Scientist: How does a binder grip a surface that mixes acidic side chains, exposed backbone and scattered hydrophobic groups, when any polar group it buries must give up water? That is the problem at this site on a Rieske domain-containing protein from an Acidobacteriota bacterium.

The target is: MAGNYQELQAKMTWFKAATLDQLKERKKALVCIQGLDILIVYDSGTVHALENICSHEDASLFEGCIEGDDILCPLHSWRFNYKTGSCLTGDDFDLPVYKTKIVNNTIWVDVEE

The starting minibinder, 90 residues long, is: QRYRRISEYDIGPAVRRSFRVYVREDVSEKETNRIRKEARLIHRSARRAAAKKYPNMETSEPYKREVFRLMREAFLELARRNPQVRVEIQ

Predicted complex (target, then binder):
Amino acid sequence: MAGNYQELQAKMTWFKAATLDQLKERKKALVCIQGLDILIVYDSGTVHALENICSHEDASLFEGCIEGDDILCPLHSWRFNYKTGSCLTGDDFDLPVYKTKIVNNTIWVDVEE
Amino acid sequence: QRYRRISEYDIGPAVRRSFRVYVREDVSEKETNRIRKEARLIHRSARRAAAKKYPNMETSEPYKREVFRLMREAFLELARRNPQVRVEIQ
Repeated sequence: MAGNYQELQAKMTWFKAATLDQLKERKKALVCIQGLDILIVYDSGTVHALENICSHEDASLFEGCIEGDDILCPLHSWRFNYKTGSCLTGDDFDLPVYKTKIVNNTIWVDVEE
Repeated sequence: QRYRRISEYDIGPAVRRSFRVYVREDVSEKETNRIRKEARLIHRSARRAAAKKYPNMETSEPYKREVFRLMREAFLELARRNPQVRVEIQ
């Protein structure tokens, strides 16, 4: 149970999400982890994970286009920085982001609540 | 009073259930976005909780029935706490 800082940290959870080789080739992957649709984006040796469901009208961001540090929603071209989750189109529309790590060729995502 | 739909959540073809969220048309954009954000959190939280109960079963009928059960409970509460909000459950 909760009792100190170390116990709160122990509740973080990591799940295998994708392979690095697949992601480097395709730039994006969509995975379902613990009921969450997670968009994974590759950028120059780093990997970023964020909510896949667009906060505006619930379109899949995986179906959109990457432009620089941004993912553009295919429905109304709403723009999100995939590294921070920040919405550049509207206030209060930021998306959750998730920690990632690469272990050998495997990408892991932390889906903490 | 006139209402407009601000979101819709379909719970897979296996259970054929949906939630439609409406707000009164005189509600501000800021307040509408607050309600939309809460509805999104309800949907996300229900999927998370159902996945804990039925691991790796996100396309299954038991998983989707649990998502429906949790969303129904939370959306009824959302409507109770927010008189400007109407939720249709089908």

Colleague: Every structure and binding effect here is computed from a predicted interface, not measured. The binder initially lays its first helix across the target's strands and loops, while Glu58, in a binder loop, reaches the target's Cys32 and Gly35.

Scientist: Does the H43R variant show enhanced predicted affinity over the starting design?

Colleague: Yes, enhanced, so it becomes the running best. His43, on that helix, has no stable partner, whereas arginine reaches the target's Ile53. The binder also gains a salt bridge from Arg36 to target Glu57, and hydrogen bonds from Ser7 to target Asp58 and from Arg40 to the target's Ser55 backbone. The benefit may be spread across the interface.

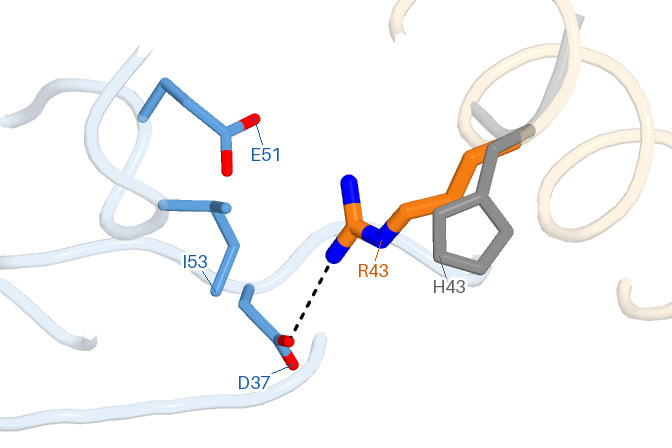
H43R near target Asp37, Glu51 and Ile53, with the old side chain gray, the new one orange and target residues blue. Only one of the repeated predictions is pictured each time, with dashes for its possible hydrogen bonds; a bond that most other predictions lack is treated as absent in the text.

Scientist: Is R36E expected to keep, gain or lose binding?

Colleague: It is likely to lose a great deal. Arg36, on the binder's helix, rests against target His56 and pairs with Glu57. With glutamate, the model cannot place the binder reliably, plausibly because an attraction has become a repulsion.

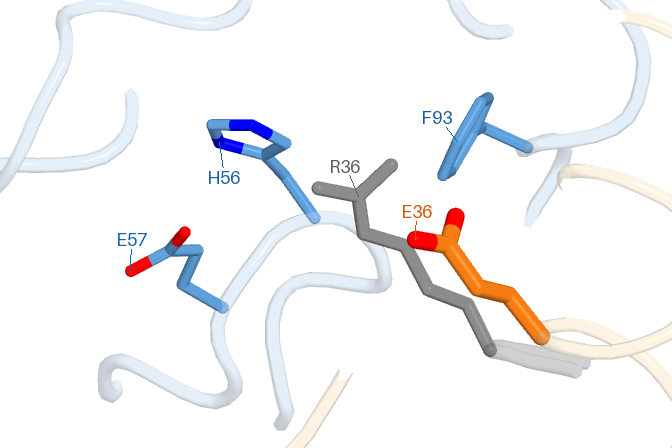
R36E with target His56, Glu57 and Phe93.

Scientist: Are R40E and E58R together tolerated without loss of affinity?

Colleague: No, predicted affinity falls sharply. The binder's Arg40 hydrogen-bonds to the target's Ser55 backbone, and its Glu58 to the backbone of Gln34 and Gly35. Reversing both charges leaves no trustworthy pose, and either mutation could be responsible.

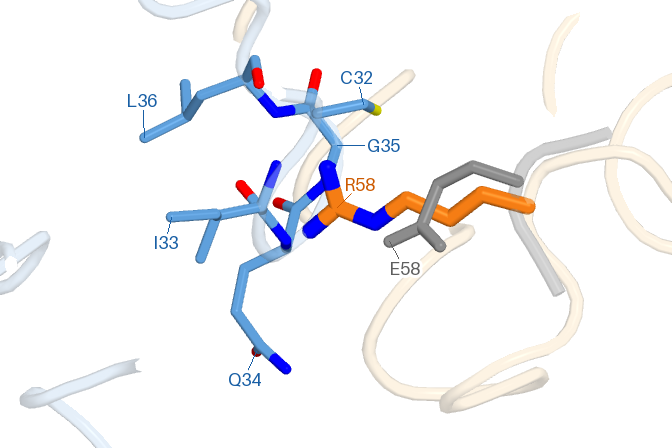
E58R, laid onto the earlier design's pose, with target Cys32 through Leu36.

Scientist: Where does E58S alone land relative to the running best?

Colleague: Below it in predicted binding. Serine only grazes target Cys32 and loses the hydrogen bonds to Gln34 and Gly35. Glutamate's carboxylate is a good acceptor for backbone NH groups, and serine is probably too short to substitute.

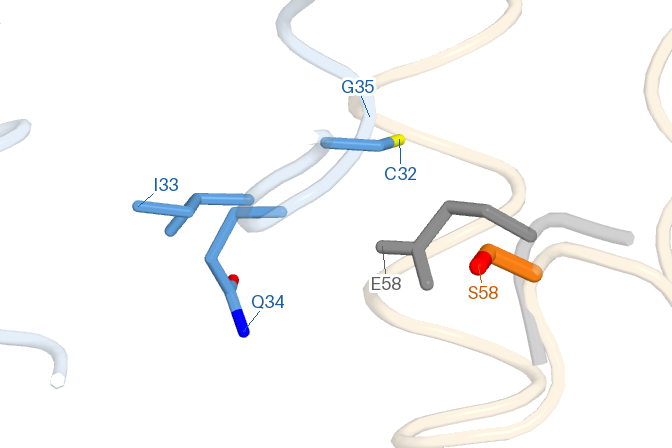
E58S with target Cys32, Ile33, Gln34 and Gly35.

Scientist: How does binding shift, if at all, with N33Y and A51N?

Colleague: It is predicted to shift far downward. On the binder's helix, Asn33 lies against target Phe93 and Ala51 against target Gln34. Both replacements are larger and might crowd these contacts, but the variant's placement is too uncertain to tell.

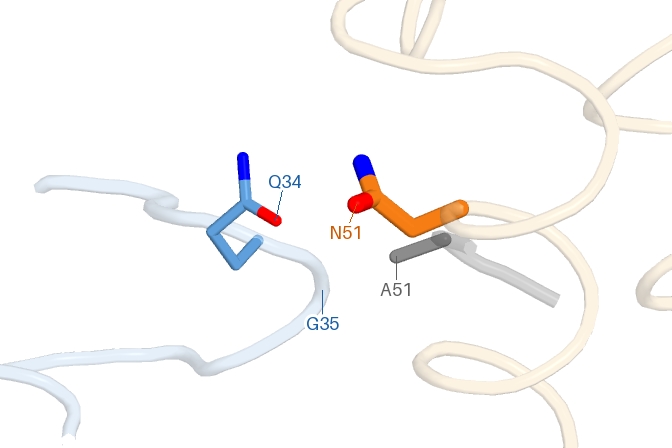
A51N with target Gln34 and Gly35.

Scientist: Claim: the R48G variant and the running best bind about equally. True or false?

Colleague: False; the variant is predicted to bind far worse, with no dependable pose. The binder's Arg48 hydrogen-bonds to the target's Gln34 backbone and lies along Gln34 and Leu36. Glycine removes that side chain and may also loosen the helix.

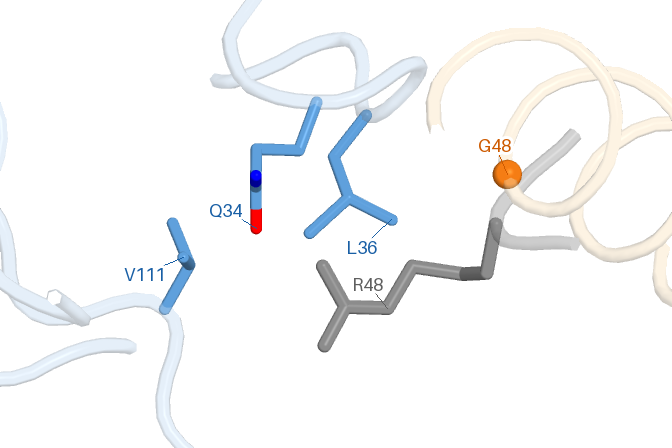
R48G with target Gln34, Leu36 and Val111.

Scientist: Do R40L and E58Q together enhance affinity?

Colleague: No, predicted affinity is diminished. The binder's Leu40 still meets target Ser55 but cannot hydrogen-bond to it, and Gln58 merely brushes target Cys32 and Gly35. Binder Arg44 gains contact with target Pro96, while binder Arg48 loses its bond to Gln34. The lost hydrogen bonds may explain the drop, though the mutations' shares are unknown.

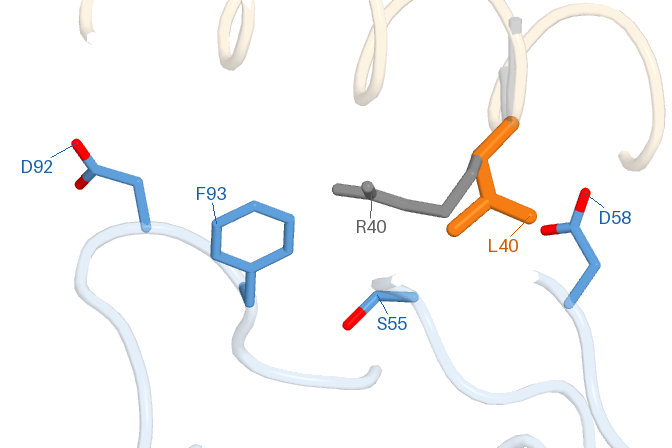
R40L with target Ser55, Asp58, Asp92 and Phe93.

Scientist: Should N33A with R43A keep, gain or lose binding?

Colleague: The pair is likely to lose heavily. Alanines trim away the side chains that meet target Phe93 and Ile53, and no convincing pose emerges. Either loss could matter.

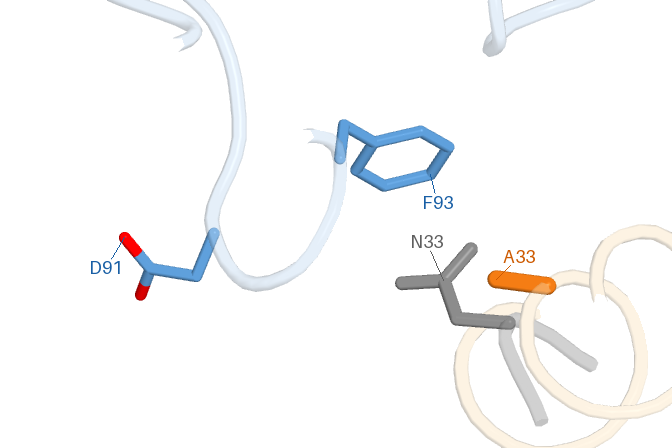
N33A with target Asp91 and Phe93.

Scientist: Is R48L tolerated?

Colleague: No, much of the predicted affinity is lost, and the pose becomes uncertain. Leucine suits a helix and could in principle meet target Leu36, but its side chain cannot hydrogen-bond to Gln34. Since glycine also fares badly, I infer that the position needs arginine's reach and polar tip.

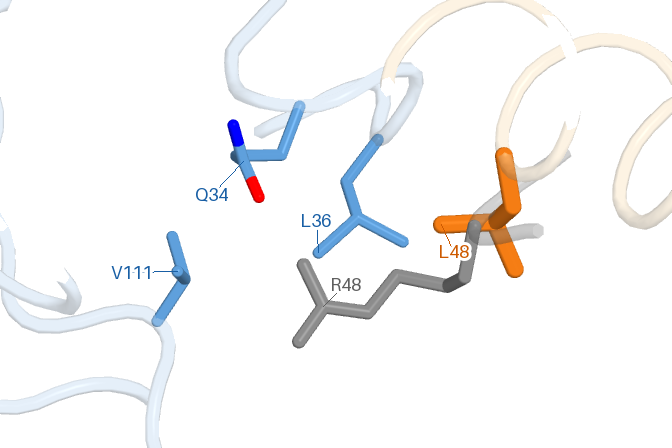
R48L with target Gln34, Leu36 and Val111.

Scientist: Where does the variant with E8R and R40W land?

Colleague: Far above the running best in predicted binding, and both mutations are carried forward. The binder's Trp40 keeps contact with target Ser55, spreads onto Glu51 and Pro96, and hydrogen-bonds to the Ile53 backbone. An indole offers a broad face and an NH donor together. Position 8, on the binder's first strand, only skims target Asp58 before and after. The contacts point toward tryptophan, but this trial cannot separate the two.

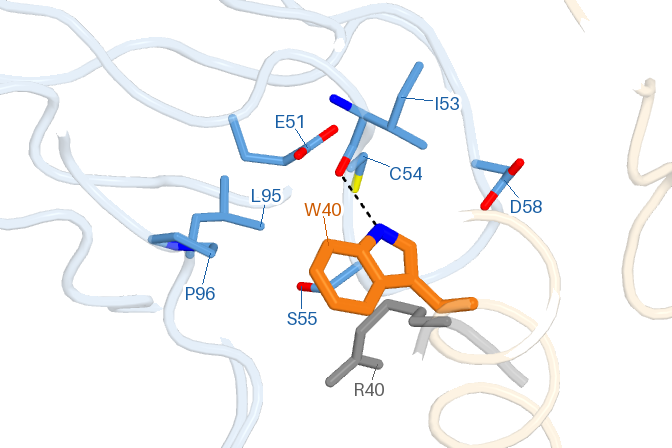
R40W with target Glu51, Ile53, Cys54, Ser55, Asp58, Leu95 and Pro96.

Scientist: Which way, if any, does R48D move binding?

Colleague: Steeply downward in the prediction, with no reliable placement. Aspartate is short and cannot donate the hydrogen bond that arginine gives target Gln34. Its charge may also be unwelcome near target Glu113, although the neutral replacements show that repulsion isn't needed for a loss.

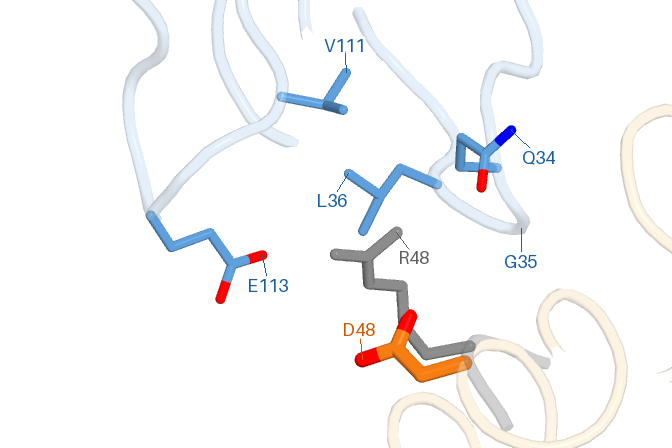
R48D, laid onto the earlier design's pose, with target Gln34, Gly35, Leu36, Val111 and Glu113.

Scientist: Claim: W40V binds about as well as the running best. True or false?

Colleague: False; it is predicted to bind far worse. Valine keeps only target Ser55, giving up Glu51, Pro96 and the Ile53 hydrogen bond. Binder Glu58 also loses its bond to target Gln34. With the binder's Arg8 still present, this shows that the modelled interface depends on tryptophan.

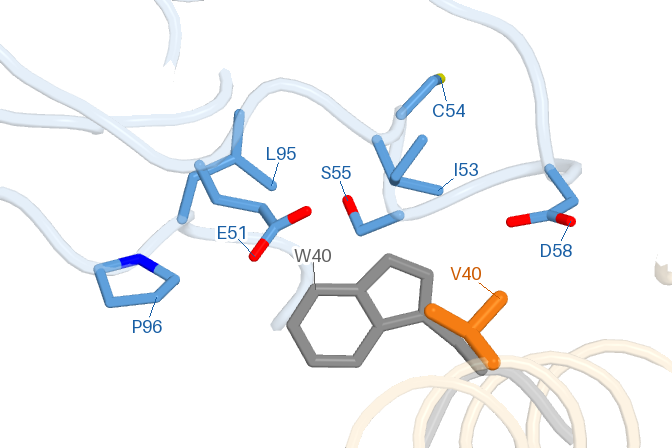
W40V with target Glu51, Ile53, Cys54, Ser55, Asp58, Leu95 and Pro96.

Scientist: Does W40Q show enhanced affinity over the running best?

Colleague: No, predicted affinity is greatly diminished. Glutamine hydrogen-bonds to target Asp58 and the Ser55 backbone, and binder Arg36 gains a bond to the target's His56 backbone. Yet the ring's contacts disappear, as does binder Glu58's bond to Gln34. Hydrogen bonds alone apparently cannot replace the indole's coverage.

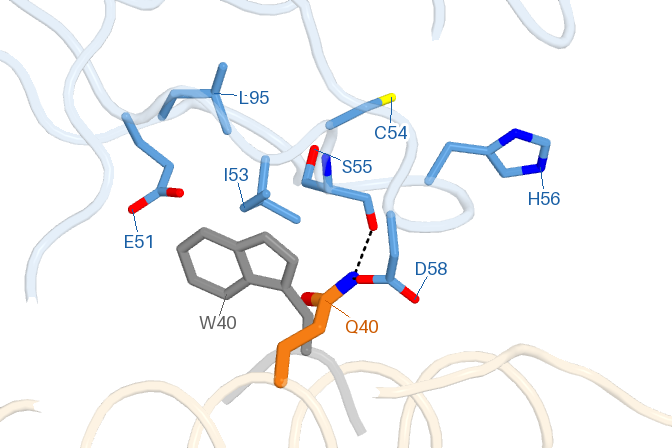
W40Q with target Glu51, Ile53, Cys54, Ser55, His56, Asp58 and Leu95.

Scientist: Are R8G and N33H together expected to keep, gain or lose binding?

Colleague: They are likely to lose it. The binder's His33 meets target Phe93 as asparagine does, and position 8 stays at the fringe of target Asp58. The contacts don't explain this result.

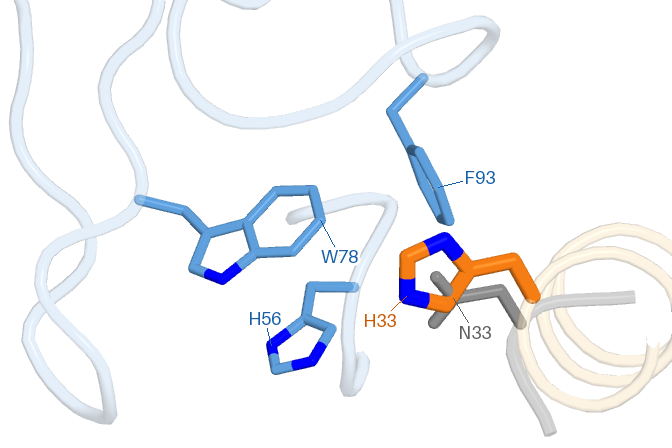
N33H with target His56, Trp78 and Phe93.

Scientist: Is S7V with E58A tolerated?

Colleague: No, predicted affinity drops. On the binder's strand, Val7 still touches target Glu57 but lacks the hydroxyl that bonds to its backbone. The binder's Ala58 has no lasting contact with the target. Both remove hydrogen bonds, so both may contribute.

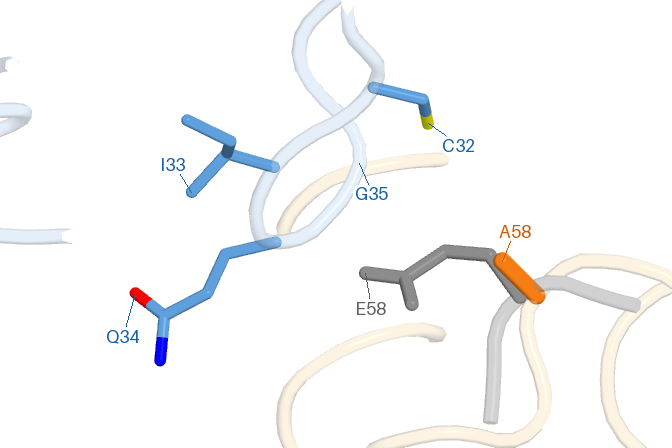
E58A with target Cys32, Ile33, Gln34 and Gly35.

Scientist: Where does R36N land relative to the running best?

Colleague: Below it in predicted binding. Asparagine scarcely reaches target His56 and Glu57, and the salt bridge is gone. A new bond from binder Lys37 to the target's Asp92 backbone doesn't make up for it. Together with the larger loss for glutamate, this suggests a preference for a long, positive side chain.

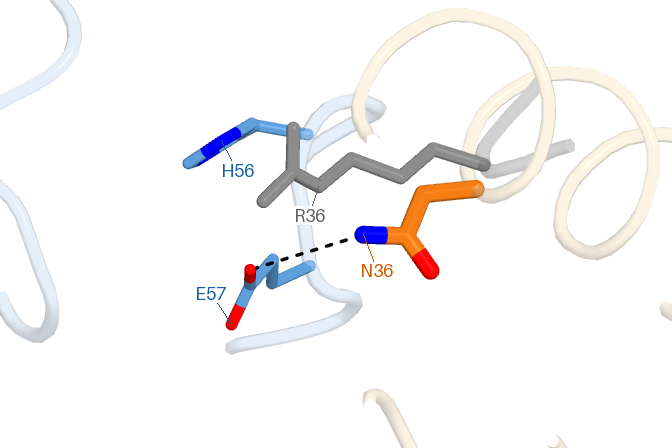
R36N with target His56 and Glu57.

Scientist: How does binding shift, if at all, with R43Q and T59D?

Colleague: It is predicted to shift upward, and this variant becomes the running best. The binder's Arg43, by now salt-bridged to target Asp37, gives way to a glutamine that lightly touches target Ile53 and Asp58. Position 59, in the binder's loop, has no stable partner either way. The contacts don't account for the gain, and neither mutation can take the credit alone.

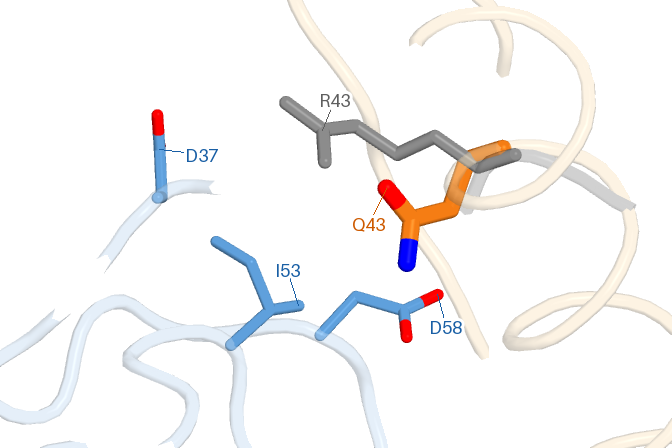
R43Q with target Asp37, Ile53 and Asp58.

Scientist: Claim: Q43M with E58S binds about as well as the running best. True or false?

Colleague: False; it is predicted to bind worse. The binder's Met43 settles against target Asp58, but Ser58 forfeits the bonds to target Gln34 and Gly35, and binder Trp40 loses contact with target Ile53 and Leu95. E58S is already costly alone, so methionine's own effect is unclear.

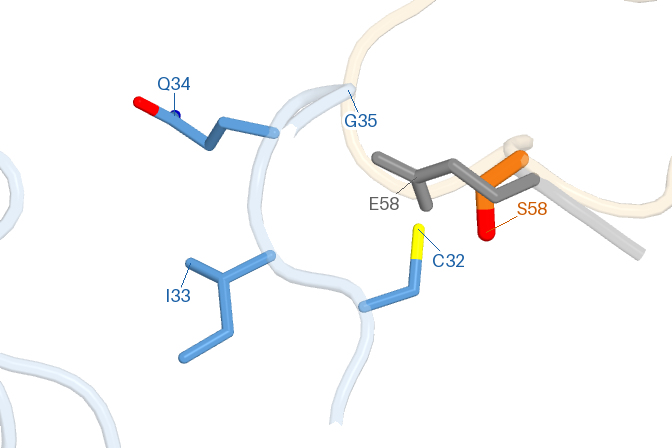
E58S with target Cys32, Ile33, Gln34 and Gly35.

Scientist: Do R8Y and R44N together enhance affinity?

Colleague: No, predicted affinity is much diminished. Arg44, on the binder's helix, forms salt bridges with target Glu51 and Glu113 and hydrogen-bonds to Tyr98, whereas asparagine only grazes Glu51. Binder Tyr8 remains peripheral. The binder's Gln43 gains a bond to target Asp58, but its Trp40 loses Leu95 and its Arg48 loses the Gln34 bond. Losing the Arg44 network is the likelier cause, though it isn't isolated.

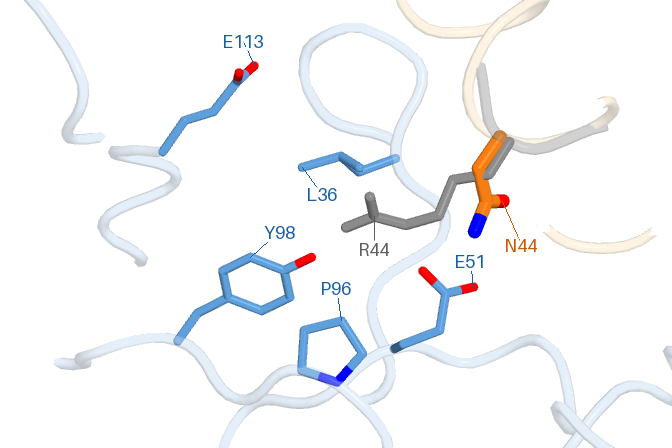
R44N with target Leu36, Glu51, Pro96, Tyr98 and Glu113.

Scientist: Which design comes out best overall?

Colleague: The one carrying E8R, R40W, H43Q and T59D. It has a confidently modelled interface and is predicted to bind far better than the start.

Its sequence is: QRYRRISRYDIGPAVRRSFRVYVREDVSEKETNRIRKEAWLIQRSARRAAAKKYPNMEDSEPYKREVFRLMREAFLELARRNPQVRVEIQ

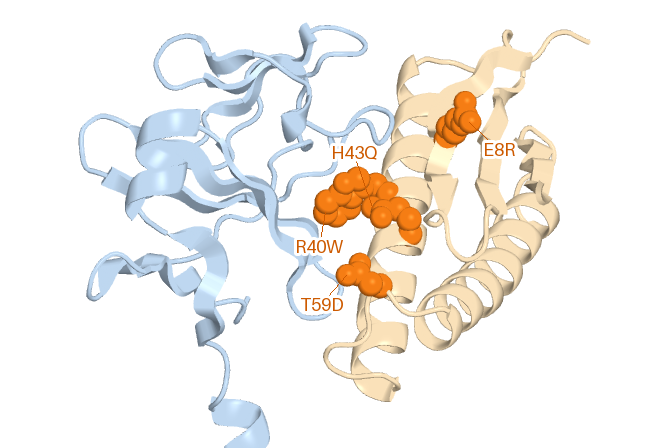
The final complex, with the target pale blue, the binder pale orange and side chains that differ from the start as orange spheres.

Scientist: So what does this target want from a binder?

Colleague: The predictions favor a helix with tryptophan at binder position 40, covering target Glu51, Ile53, Ser55, Leu95 and Pro96 and bonding to the Ile53 backbone. Around it they favor long, positive side chains: Arg36 for target Glu57, Arg48 for the target's Gln34 backbone and Leu36, and probably Arg44 for target Glu51, Glu113 and Tyr98. In the binder's loop, they favor Glu58 against the backbone of target Gln34 and Gly35.

The binder's Ser7, Asn33 and Ala51 look worth keeping, though each changes only in paired mutations. Its Lys37 and Arg47 also make contact but are untested, and its position 43 needn't stay charged. The predictions argue against a smaller side chain at binder position 40, against shortening 36, 48 or 58, and against acids at 36 or 48. Even on this acidic target, they favor charges matched to local partners over positive charge everywhere.